Mutating a minibinder against a DUF3144 protein

The target is a DUF3144 domain-containing protein from Thalassomonas.

Target sequence: MSESTSTLQNEAARRKAQLSALVDLTDDFSKFHQECAFLCDAFAAVAQEPECISEETSEGIRHMSYWLKYQAKEYYQRIDDLYQEAYSHNKQAEVLEKVQEKAQEEEAQENNENREDEQH

Starting minibinder: MSKKVTEEELEELIKLLKELQKEFAKEEPDPEKIKEILNKLIDIVEIIVEKLGEEIAELAKDFKEELKKQL

Structure prediction before any mutation:
Amino acid sequence: MSESTSTLQNEAARRKAQLSALVDLTDDFSKFHQECAFLCDAFAAVAQEPECISEETSEGIRHMSYWLKYQAKEYYQRIDDLYQEAYSHNKQAEVLEKVQEKAQEEEAQENNENREDEQH
Amino acid sequence: MSKKVTEEELEELIKLLKELQKEFAKEEPDPEKIKEILNKLIDIVEIIVEKLGEEIAELAKDFKEELKKQL
């Protein structure tokens, strides 16, 4: 009884952590989207005045380029991690629910239709 | 698969930025070439953002559907 209850509580905590990570991913991506929009606006502004570029600006553009590349790779890793975790978690939760339903059916049959407590 | 940002698209981003930096370093940068490279950079950034956003939206939809099945 306590082992099954502890396992269900652990799976619920895992699901809550997965949902929190998804919320974090979504919030982080919204900020990343705004940063990319700013970058594109900066590119458009430079395109109107190309002789305004300095060495500091050129190095900044290089730095942001690598930042963008690695951000995109990191986002794909976060997406993939969530898919893998969610698939594995749902499969385990489904198996556990079936085991619990079977155990409850066996216990009810063994008790031979005792008066039921309305509360579980 | 074709909806995901490819490694080639990420490398194209870096290639364009390197071409831009090289053009800026010239004694007489060509303004039309700079403009062309920047427009291509804008396009590739928008593609990356759109593809990532669509992937995240699909992930959120899949999580929502799994929650409905368990309720």
């Amino acid at each position: 009884m306590s082992e099954s209850t502890s396992t269900l509580q652990n799976e619920a905590a895992r699901r809550k952590a997965q949902l929190s990570a998804l919320v974090d991913l979504t919030d982080d991506f919204s900020k990343f989207h705004q940063e990319c929009a700013f970058l594109c606006d900066a590119f458009a502004a430079v395109a109107q005045e190309p002789e305004c570029i300095s060495e500091e600006t050129s190095e900044g553009i290089r730095h942001m380029s690598y930042w963008l590349k690695y951000q995109a790779k990191e986002y794909y890793q976060r997406i993939d991690d969530l898919y893998q975790e969610a698939y594995s978690h749902n499969k385990q939760a489904e198996v556990l629910e079936k085991v619990q339903e079977k155990a409850q059916e066996e216990e009810a049959q063994e008790n031979n239709e005792n008066r039921e407590d309305e509360q579980h | 698969m074709s909806k995901k940002v490819t490694e080639e698209e990420l490398e194209e981003l870096i290639k364009l930025l390197k071409e831009l930096q090289k053009e800026f370093a010239k004694e007489e940068p060509d303004p039309e070439k700079i403009k062309e490279i920047l427009n291509k950079l804008i396009d590739i950034v928008e593609i990356i953002v759109e593809k990532l956003g669509e992937e995240i939206a699909e992930l959120a939809k899949d999580f929502k559907e799994e929650l409905k099945k368990q309720l």

All structures and binding outcomes here come from computation rather than experiment.

Binder Leu59, in the second helix, rests against target Leu22, Ile79, Leu82 and Tyr83. Should Leu59Glu go into an affinity-maturation round?

Result: No; it is predicted to undermine binding, and the starting design remains the parent. The mutant cannot be placed reliably on the target, probably because a charged carboxylate is costly to bury among these largely nonpolar side chains.

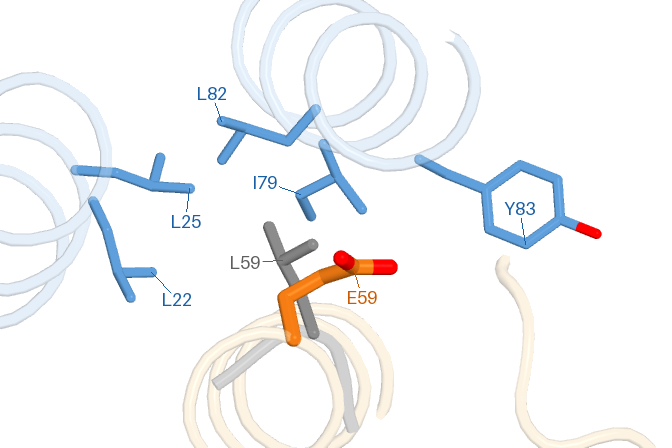
Leu59Glu, with the old side chain gray, the new one orange, and target Leu22, Leu25, Ile79, Leu82 and Tyr83 blue. Dashes in these pictures mark polar contacts in a single prediction; the description keeps to bonds found in a majority of the models.

Binder Pro31, early in the second helix, only grazes target Pro50. Which tag fits Pro31Lys: better, worse or tie?

Result: Better, by prediction, and this mutant becomes the parent. Lys31 lies against target Pro50 and forms a salt bridge with target Glu51. Reaching that acid with a long, positive side chain likely explains the gain.

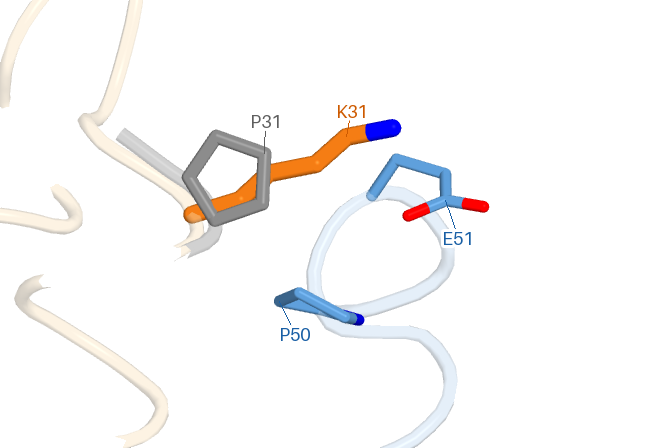
Pro31Lys beside target Pro50 and Glu51.

In the binder's second helix, Leu38 contacts target Phe43, Val46 and Ala47, while Lys51 brushes target Tyr76. What is the binding outcome of Leu38Ala/Lys51Met?

Result: Improved predicted binding, so both mutations join the parent. Ala38 keeps target Phe43 and Ala47, and Met51 remains marginal. Target Tyr76 trades its contacts with binder Lys4 and Val5 for packing and a hydrogen bond with Thr6. A smaller residue at 38 may let the helix settle differently, but neither mutation can be credited alone.

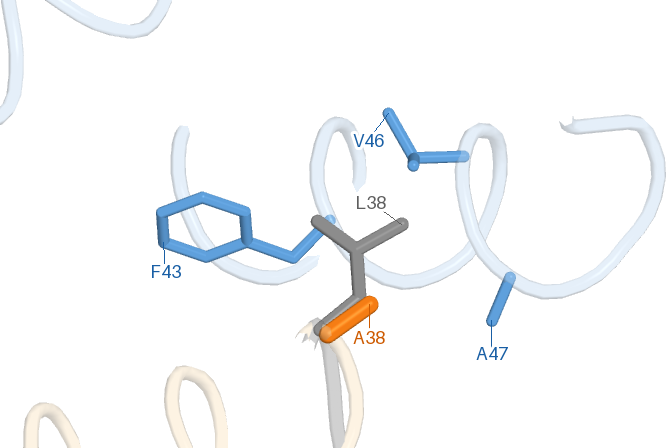
Leu38Ala with target Phe43, Val46 and Ala47.

Binder Leu20, in the first helix, touches target Phe43; binder Leu52, in the second, sits among target Phe29, Phe32, Ala72, Tyr75 and Tyr76. Would Leu20Phe/Leu52Tyr make binding worse or better?

Result: Neither, as modelled, and the parent stays. Phe20 adds target Val46 and Ile61. Tyr52 loses target Phe32, reaches Ile79 and hydrogen-bonds to the backbone of Ala72 and Tyr76. Binder Thr6 leaves target Tyr76, so gains and losses may cancel.

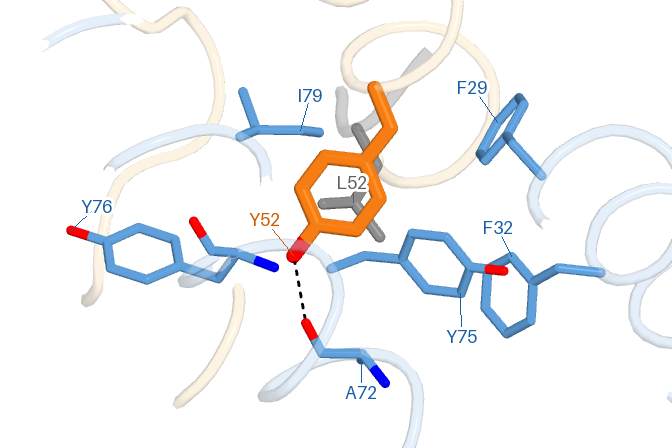
Leu52Tyr among target Phe29, Phe32, Ala72, Tyr75, Tyr76 and Ile79.

Along the binder's second helix, Ile34 meets target Pro50, and Val45 meets target Cys36, Cys40 and Leu68. Should Ile34Tyr/Val45Tyr be carried forward?

Result: No; it is predicted to undermine binding severely, and no dependable bound arrangement emerges. Tyrosine may be too bulky for the space either residue fills, though the pair does not reveal which matters more.

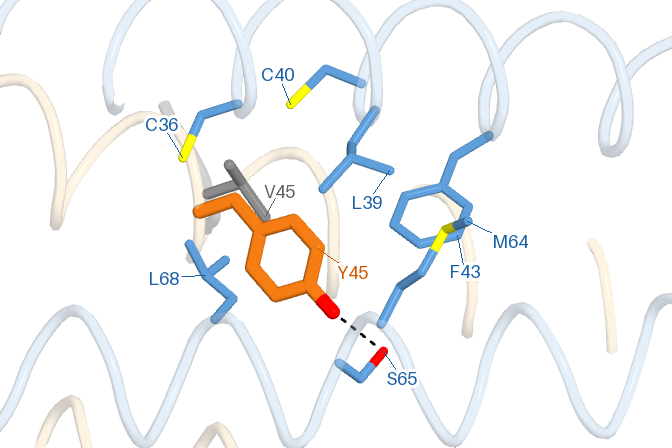
Val45Tyr with target residues including Cys36, Cys40, Phe43 and Leu68.

Binder Ala38 touches target Phe43 and Ala47, and binder Leu41, a turn along, also leans on Phe43. Is Ala38Ile/Leu41Glu better, worse or a tie?

Result: Far worse in the prediction, so it is dropped. Ile38 adds target Val46, but Glu41 scarcely reaches target Phe43. A charge in place of leucine beside that ring is a plausible cause, and renewed bulk at 38 could contribute.

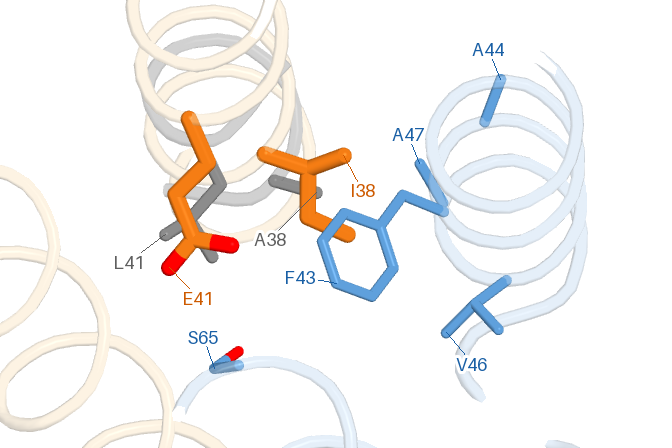
Ala38Ile/Leu41Glu near target Phe43, Ala44, Val46, Ala47 and Ser65.

Binder Leu52 still lies among target Phe29, Phe32, Ala72, Tyr75 and Tyr76. How does Leu52Tyr alone affect binding?

Result: Predicted binding is essentially unchanged, and the parent keeps leucine. Tyr52 again exchanges target Phe32 for Ile79 and bonds to the backbone of Ala72 and Tyr76, while binder Thr6 loses its hold. The site seems to accommodate the ring, but new hydrogen bonds may only repay the cost of taking its hydroxyl out of water.

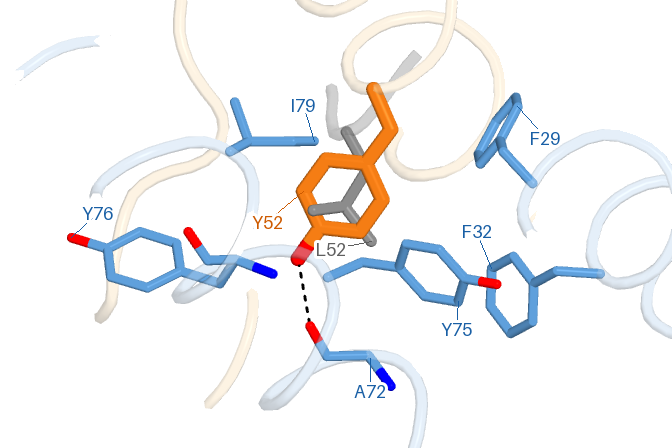
Leu52Tyr with target Phe29, Phe32, Ala72, Tyr75, Tyr76 and Ile79.

In the binder's first helix, Lys3 rests on target Tyr76 and Gln21 on target Arg62. Hypothetically, would Lys3Asn/Gln21Ser bind worse or better?

Result: Worse, as computed, and the parent stands. Asn3 still touches target Tyr76, whereas Ser21 has no lasting contact. Serine may be too short to span the gap, although losing the charge at binder position 3 could also matter.

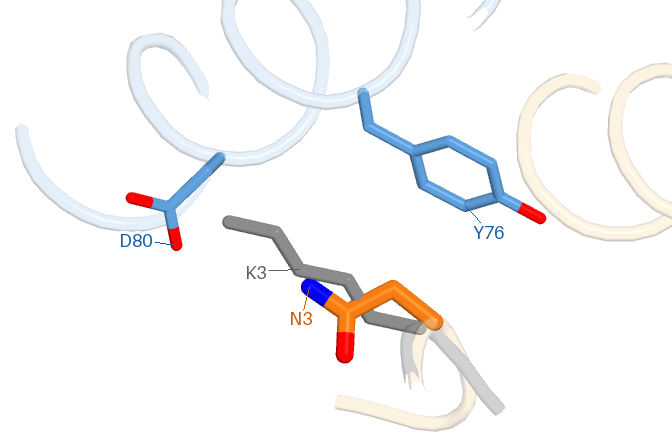
Lys3Asn beside target Tyr76 and Asp80.

Binder Leu17, in the first helix, contacts target Arg62, Ser65 and Tyr66, and binder Leu52 occupies the aromatic site around target Phe29 and Tyr75. Does Leu17Phe/Leu52Gln belong in a maturation round?

Result: No; it is expected to weaken binding. Phe17 retains only target Ser65. Gln52 keeps target Phe29 and Ala72, bonding to the latter's backbone, but gives up Phe32, Tyr75 and Tyr76. Thinner packing at either position could explain the decline.

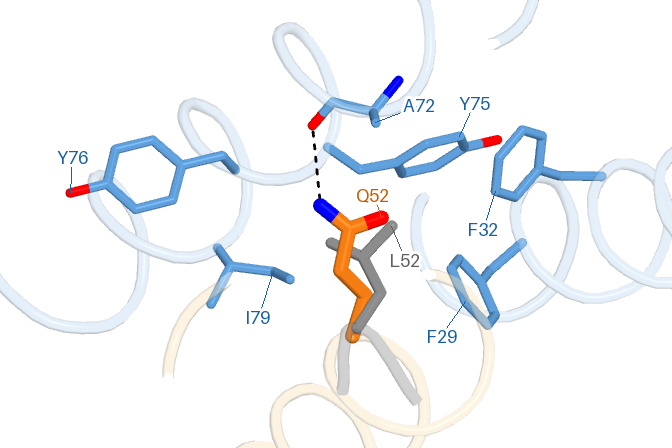
Leu52Gln amid target Phe29, Phe32, Ala72, Tyr75, Tyr76 and Ile79.

Binder Thr6, early in the first helix, touches and hydrogen-bonds to target Tyr76, which also borders binder Leu52. Which tag suits Thr6Trp/Leu52Tyr: better, worse or tie?

Result: Worse, by prediction, and neither mutation is kept. Trp6 touches target Tyr76 without the hydrogen bond, Tyr52 adds target Ile79, and binder Ile14 and Leu17 lose target Tyr66. Leu52Tyr alone is a tie and also costs that bond, so adding tryptophan may instead hurt by shifting the first helix in this combination.

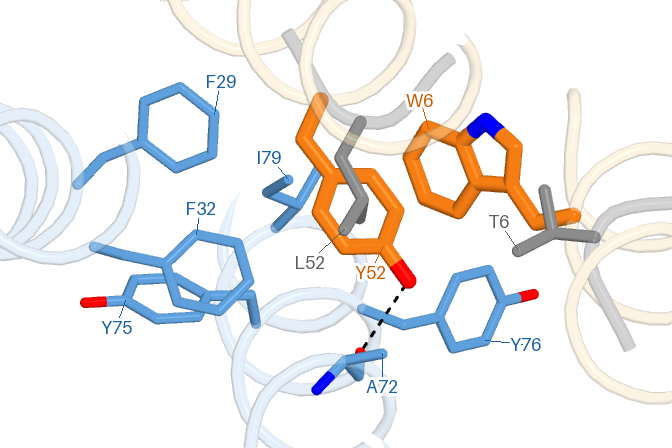
Thr6Trp/Leu52Tyr with target Phe29, Phe32, Ala72, Tyr75, Tyr76 and Ile79.

Binder Ile14, in the first helix, lies against target Tyr66 and Lys69; binder Ile56, in the second, against target Leu25, Phe29 and Ile79. What is the binding outcome of Ile14Lys/Ile56Phe?

Result: Greatly impaired predicted binding, so the parent stays. There is no trustworthy model of this complex to inspect. Lys14 might be repelled by target Lys69, or Phe56 might overfill its nonpolar site.

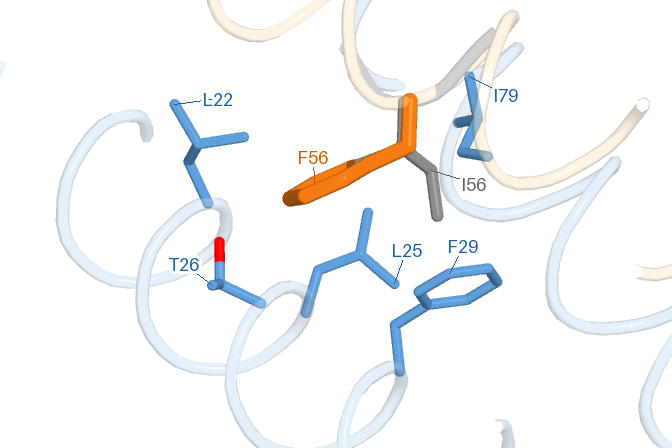
Ile56Phe among target Leu22, Leu25, Thr26, Phe29 and Ile79.

Binder Phe24, late in the first helix, contacts target Val46, Ser58 and the loop residue Ile53. Binder Leu67, late in the second, just skims target Arg15 and Leu19. Would Phe24Met/Leu67Phe make binding worse or better?

Result: Better, as modelled, and this becomes the parent. Met24 keeps target Val46 and Ile53, while Phe67 now sits against target Arg15 and Leu19. The ring's longer reach is an appealing explanation, but flexible methionine may also help, and their effects are not separated.

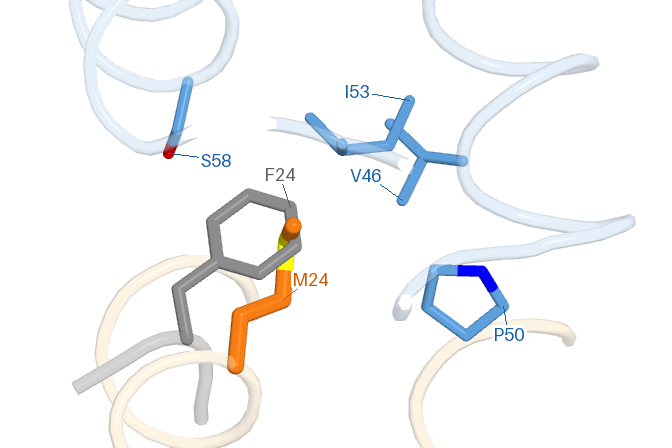
Phe24Met near target Val46, Pro50, Ile53 and Ser58.

In the binder's second helix, Leu41 leans on target Phe43 and Glu46 grazes target Cys40. Should Leu41Phe/Glu46Val go forward?

Result: No; predicted binding falls sharply. Phe41 touches target Leu39, Phe43 and Ser65, and Val46 makes no persistent contact. Elsewhere, binder Gln21 loses its bond to the backbone of target Ser58, and binder Ile48 and Ala60 lose target Leu68 and Leu22, respectively. The ring may wedge the partners apart, though removing the glutamate could share the blame.

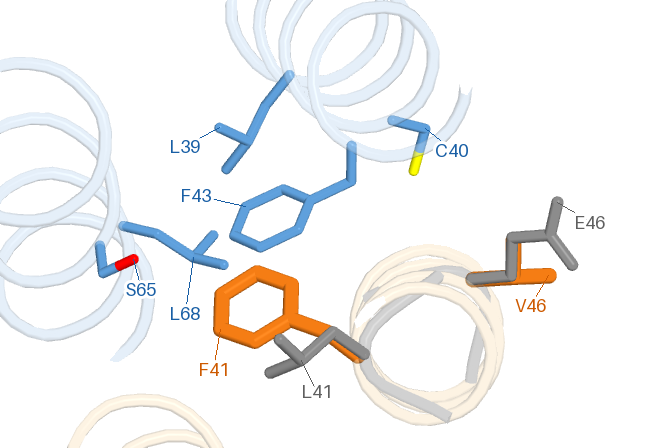
Leu41Phe/Glu46Val with target Leu39, Cys40, Phe43, Ser65 and Leu68.

Binder Val49 touches target His33 and Cys36; a turn away, binder Leu52 touches target Phe29, Ala72, Tyr75 and Tyr76. Is Val49His/Leu52Val better, worse or a tie?

Result: A predicted tie, leaving the parent in place. His49 adds target Phe29 and Phe32 and hydrogen-bonds to His33, while Val52 loses target Ala72. Growth at one position may compensate for shrinkage at the other.

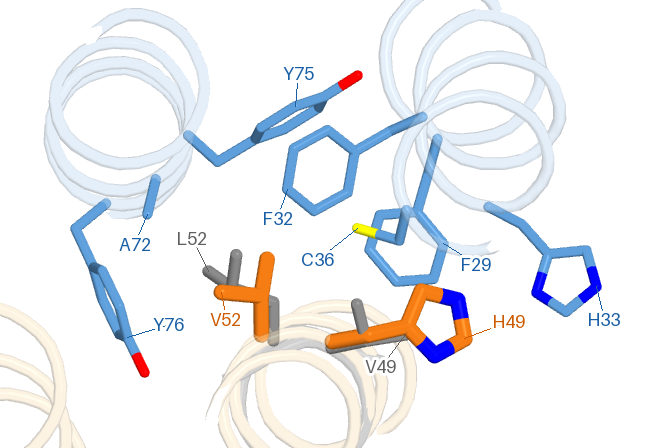
Val49His/Leu52Val with target Phe29, Phe32, His33, Cys36, Ala72, Tyr75 and Tyr76.

Binder Met51 makes only glancing contact with target Tyr76. How does Met51Val affect binding?

Result: Computed binding is about the same, and methionine stays. Val51 is equally peripheral, which probably explains the tolerance. Target Tyr76 switches from binder Thr6 back to Lys4 and Val5, suggesting that either arrangement serves.

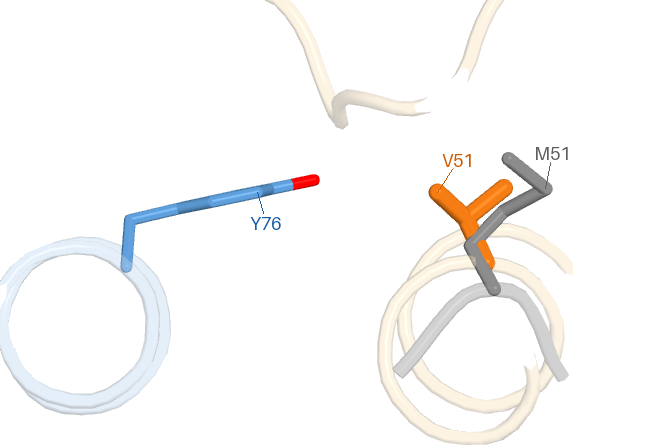
Met51Val beside target Tyr76.

Binder Thr6 hydrogen-bonds to target Tyr76, and binder Gly53, in the second helix, hardly reaches target Phe29. Hypothetically, would Thr6Trp/Gly53Ile bind worse or better?

Result: Neither, by prediction, so the parent is retained. Trp6 lies against target Lys73 and Tyr76, and Ile53 against target Phe29. These gains may be offset as binder Lys3 loses its salt bridge to target Asp80 and binder Ala60 leaves target Leu22. Tryptophan at 6 thus seems tolerable in some settings.

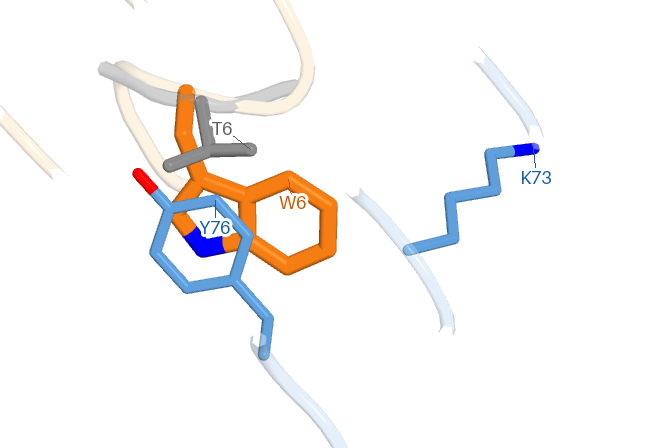
Thr6Trp near target Lys73 and Tyr76.

Binder Met51 remains at the fringe of target Tyr76. Should Met51His enter a maturation round?

Result: Optional; predicted binding seems unaffected, and it is not adopted. His51 also just brushes the tyrosine. Binder Lys3 loses its salt bridge and binder Gln21 its bond to the target backbone, so neither link appears essential.

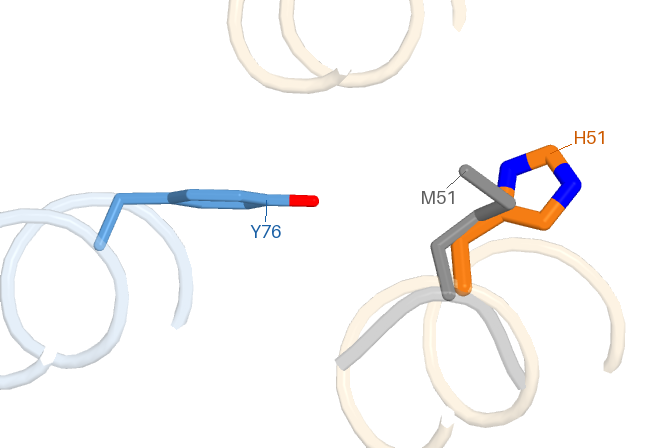
Met51His next to target Tyr76.

Binder Ile42, in the second helix, nestles against target Cys40, Phe43 and Ala44, and binder Leu52 against target Phe29, Ala72, Tyr75 and Tyr76. Which tag fits Ile42Ala/Leu52Tyr: better, worse or tie?

Result: Far worse, as computed, and it is discarded. Ala42 has only faint contact with target Cys40 and Phe43, while Tyr52 makes its familiar bonds to the target backbone. Since Leu52Tyr alone is a tie on an earlier parent, the missing isoleucine bulk is the likely cause.

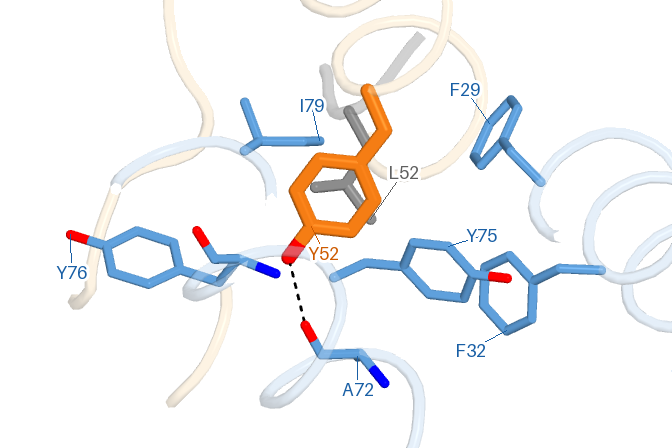
Leu52Tyr surrounded by target Phe29, Phe32, Ala72, Tyr75, Tyr76 and Ile79.

Binder Ile56 sits among target Leu25, Phe29 and Ile79. What is the binding outcome of Ile56His?

Result: Impaired predicted binding, so isoleucine stays. His56 keeps target Leu25 and hydrogen-bonds to Thr26, but leaves Phe29 and Ile79. The polar bond apparently fails to replace that nonpolar packing.

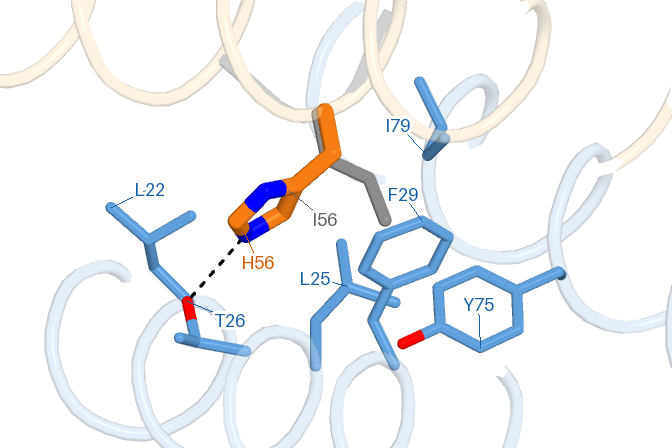
Ile56His with target Leu22, Leu25, Thr26, Phe29, Tyr75 and Ile79.

The best design overall carries Phe24Met/Pro31Lys/Leu38Ala/Lys51Met/Leu67Phe. It is predicted to bind far better than the starting design, with a confidently modelled interface.

Final sequence: MSKKVTEEELEELIKLLKELQKEMAKEEPDKEKIKEIANKLIDIVEIIVEMLGEEIAELAKDFKEEFKKQL

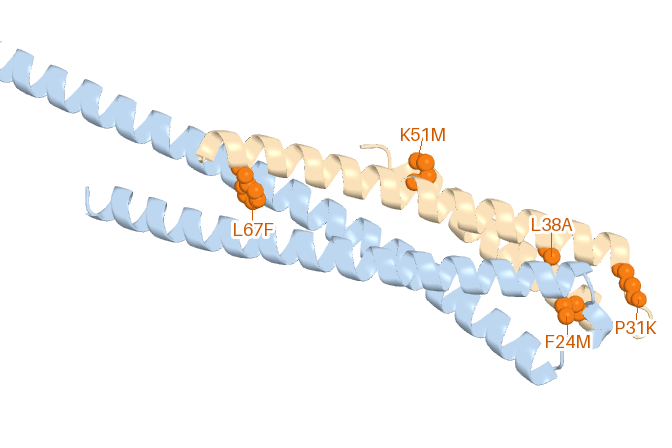
The final complex, with the target pale blue, the binder pale orange and the side chains that differ from the start as orange spheres.

What does this target want from a binder? The predictions favor a long nonpolar stripe on the binder's second helix. Leu41, Ile42 and Val45 cover the region around target Cys40 and Phe43, while Leu52, Ile56 and Leu59 follow target Phe29, Ile79 and Leu22. Medium-sized aliphatic side chains suit these positions, although 52 also accepts tyrosine. On the binder's first helix, the favored design retains nonpolar Ile14 and Leu17 near target Tyr66, and the long, polar Gln21 near target Ser58 and Arg62.

Around that core, the predictions favor binder Lys31 opposite target Glu51, the only gain traced to a single mutation. They also favor the binder pairs Ala38 with Met51 and Met24 with Phe67, though valine or histidine does about as well at 51.

They argue against glutamate at binder position 59 and histidine at 56. With less certainty, because the mutations come in pairs, they also discourage shrinking 21 or 42, placing charge at 14 or 41, and putting large rings at 34, 41, 45 or 56. Extra contacts or hydrogen bonds do not reliably improve predicted binding when existing packing is lost in exchange.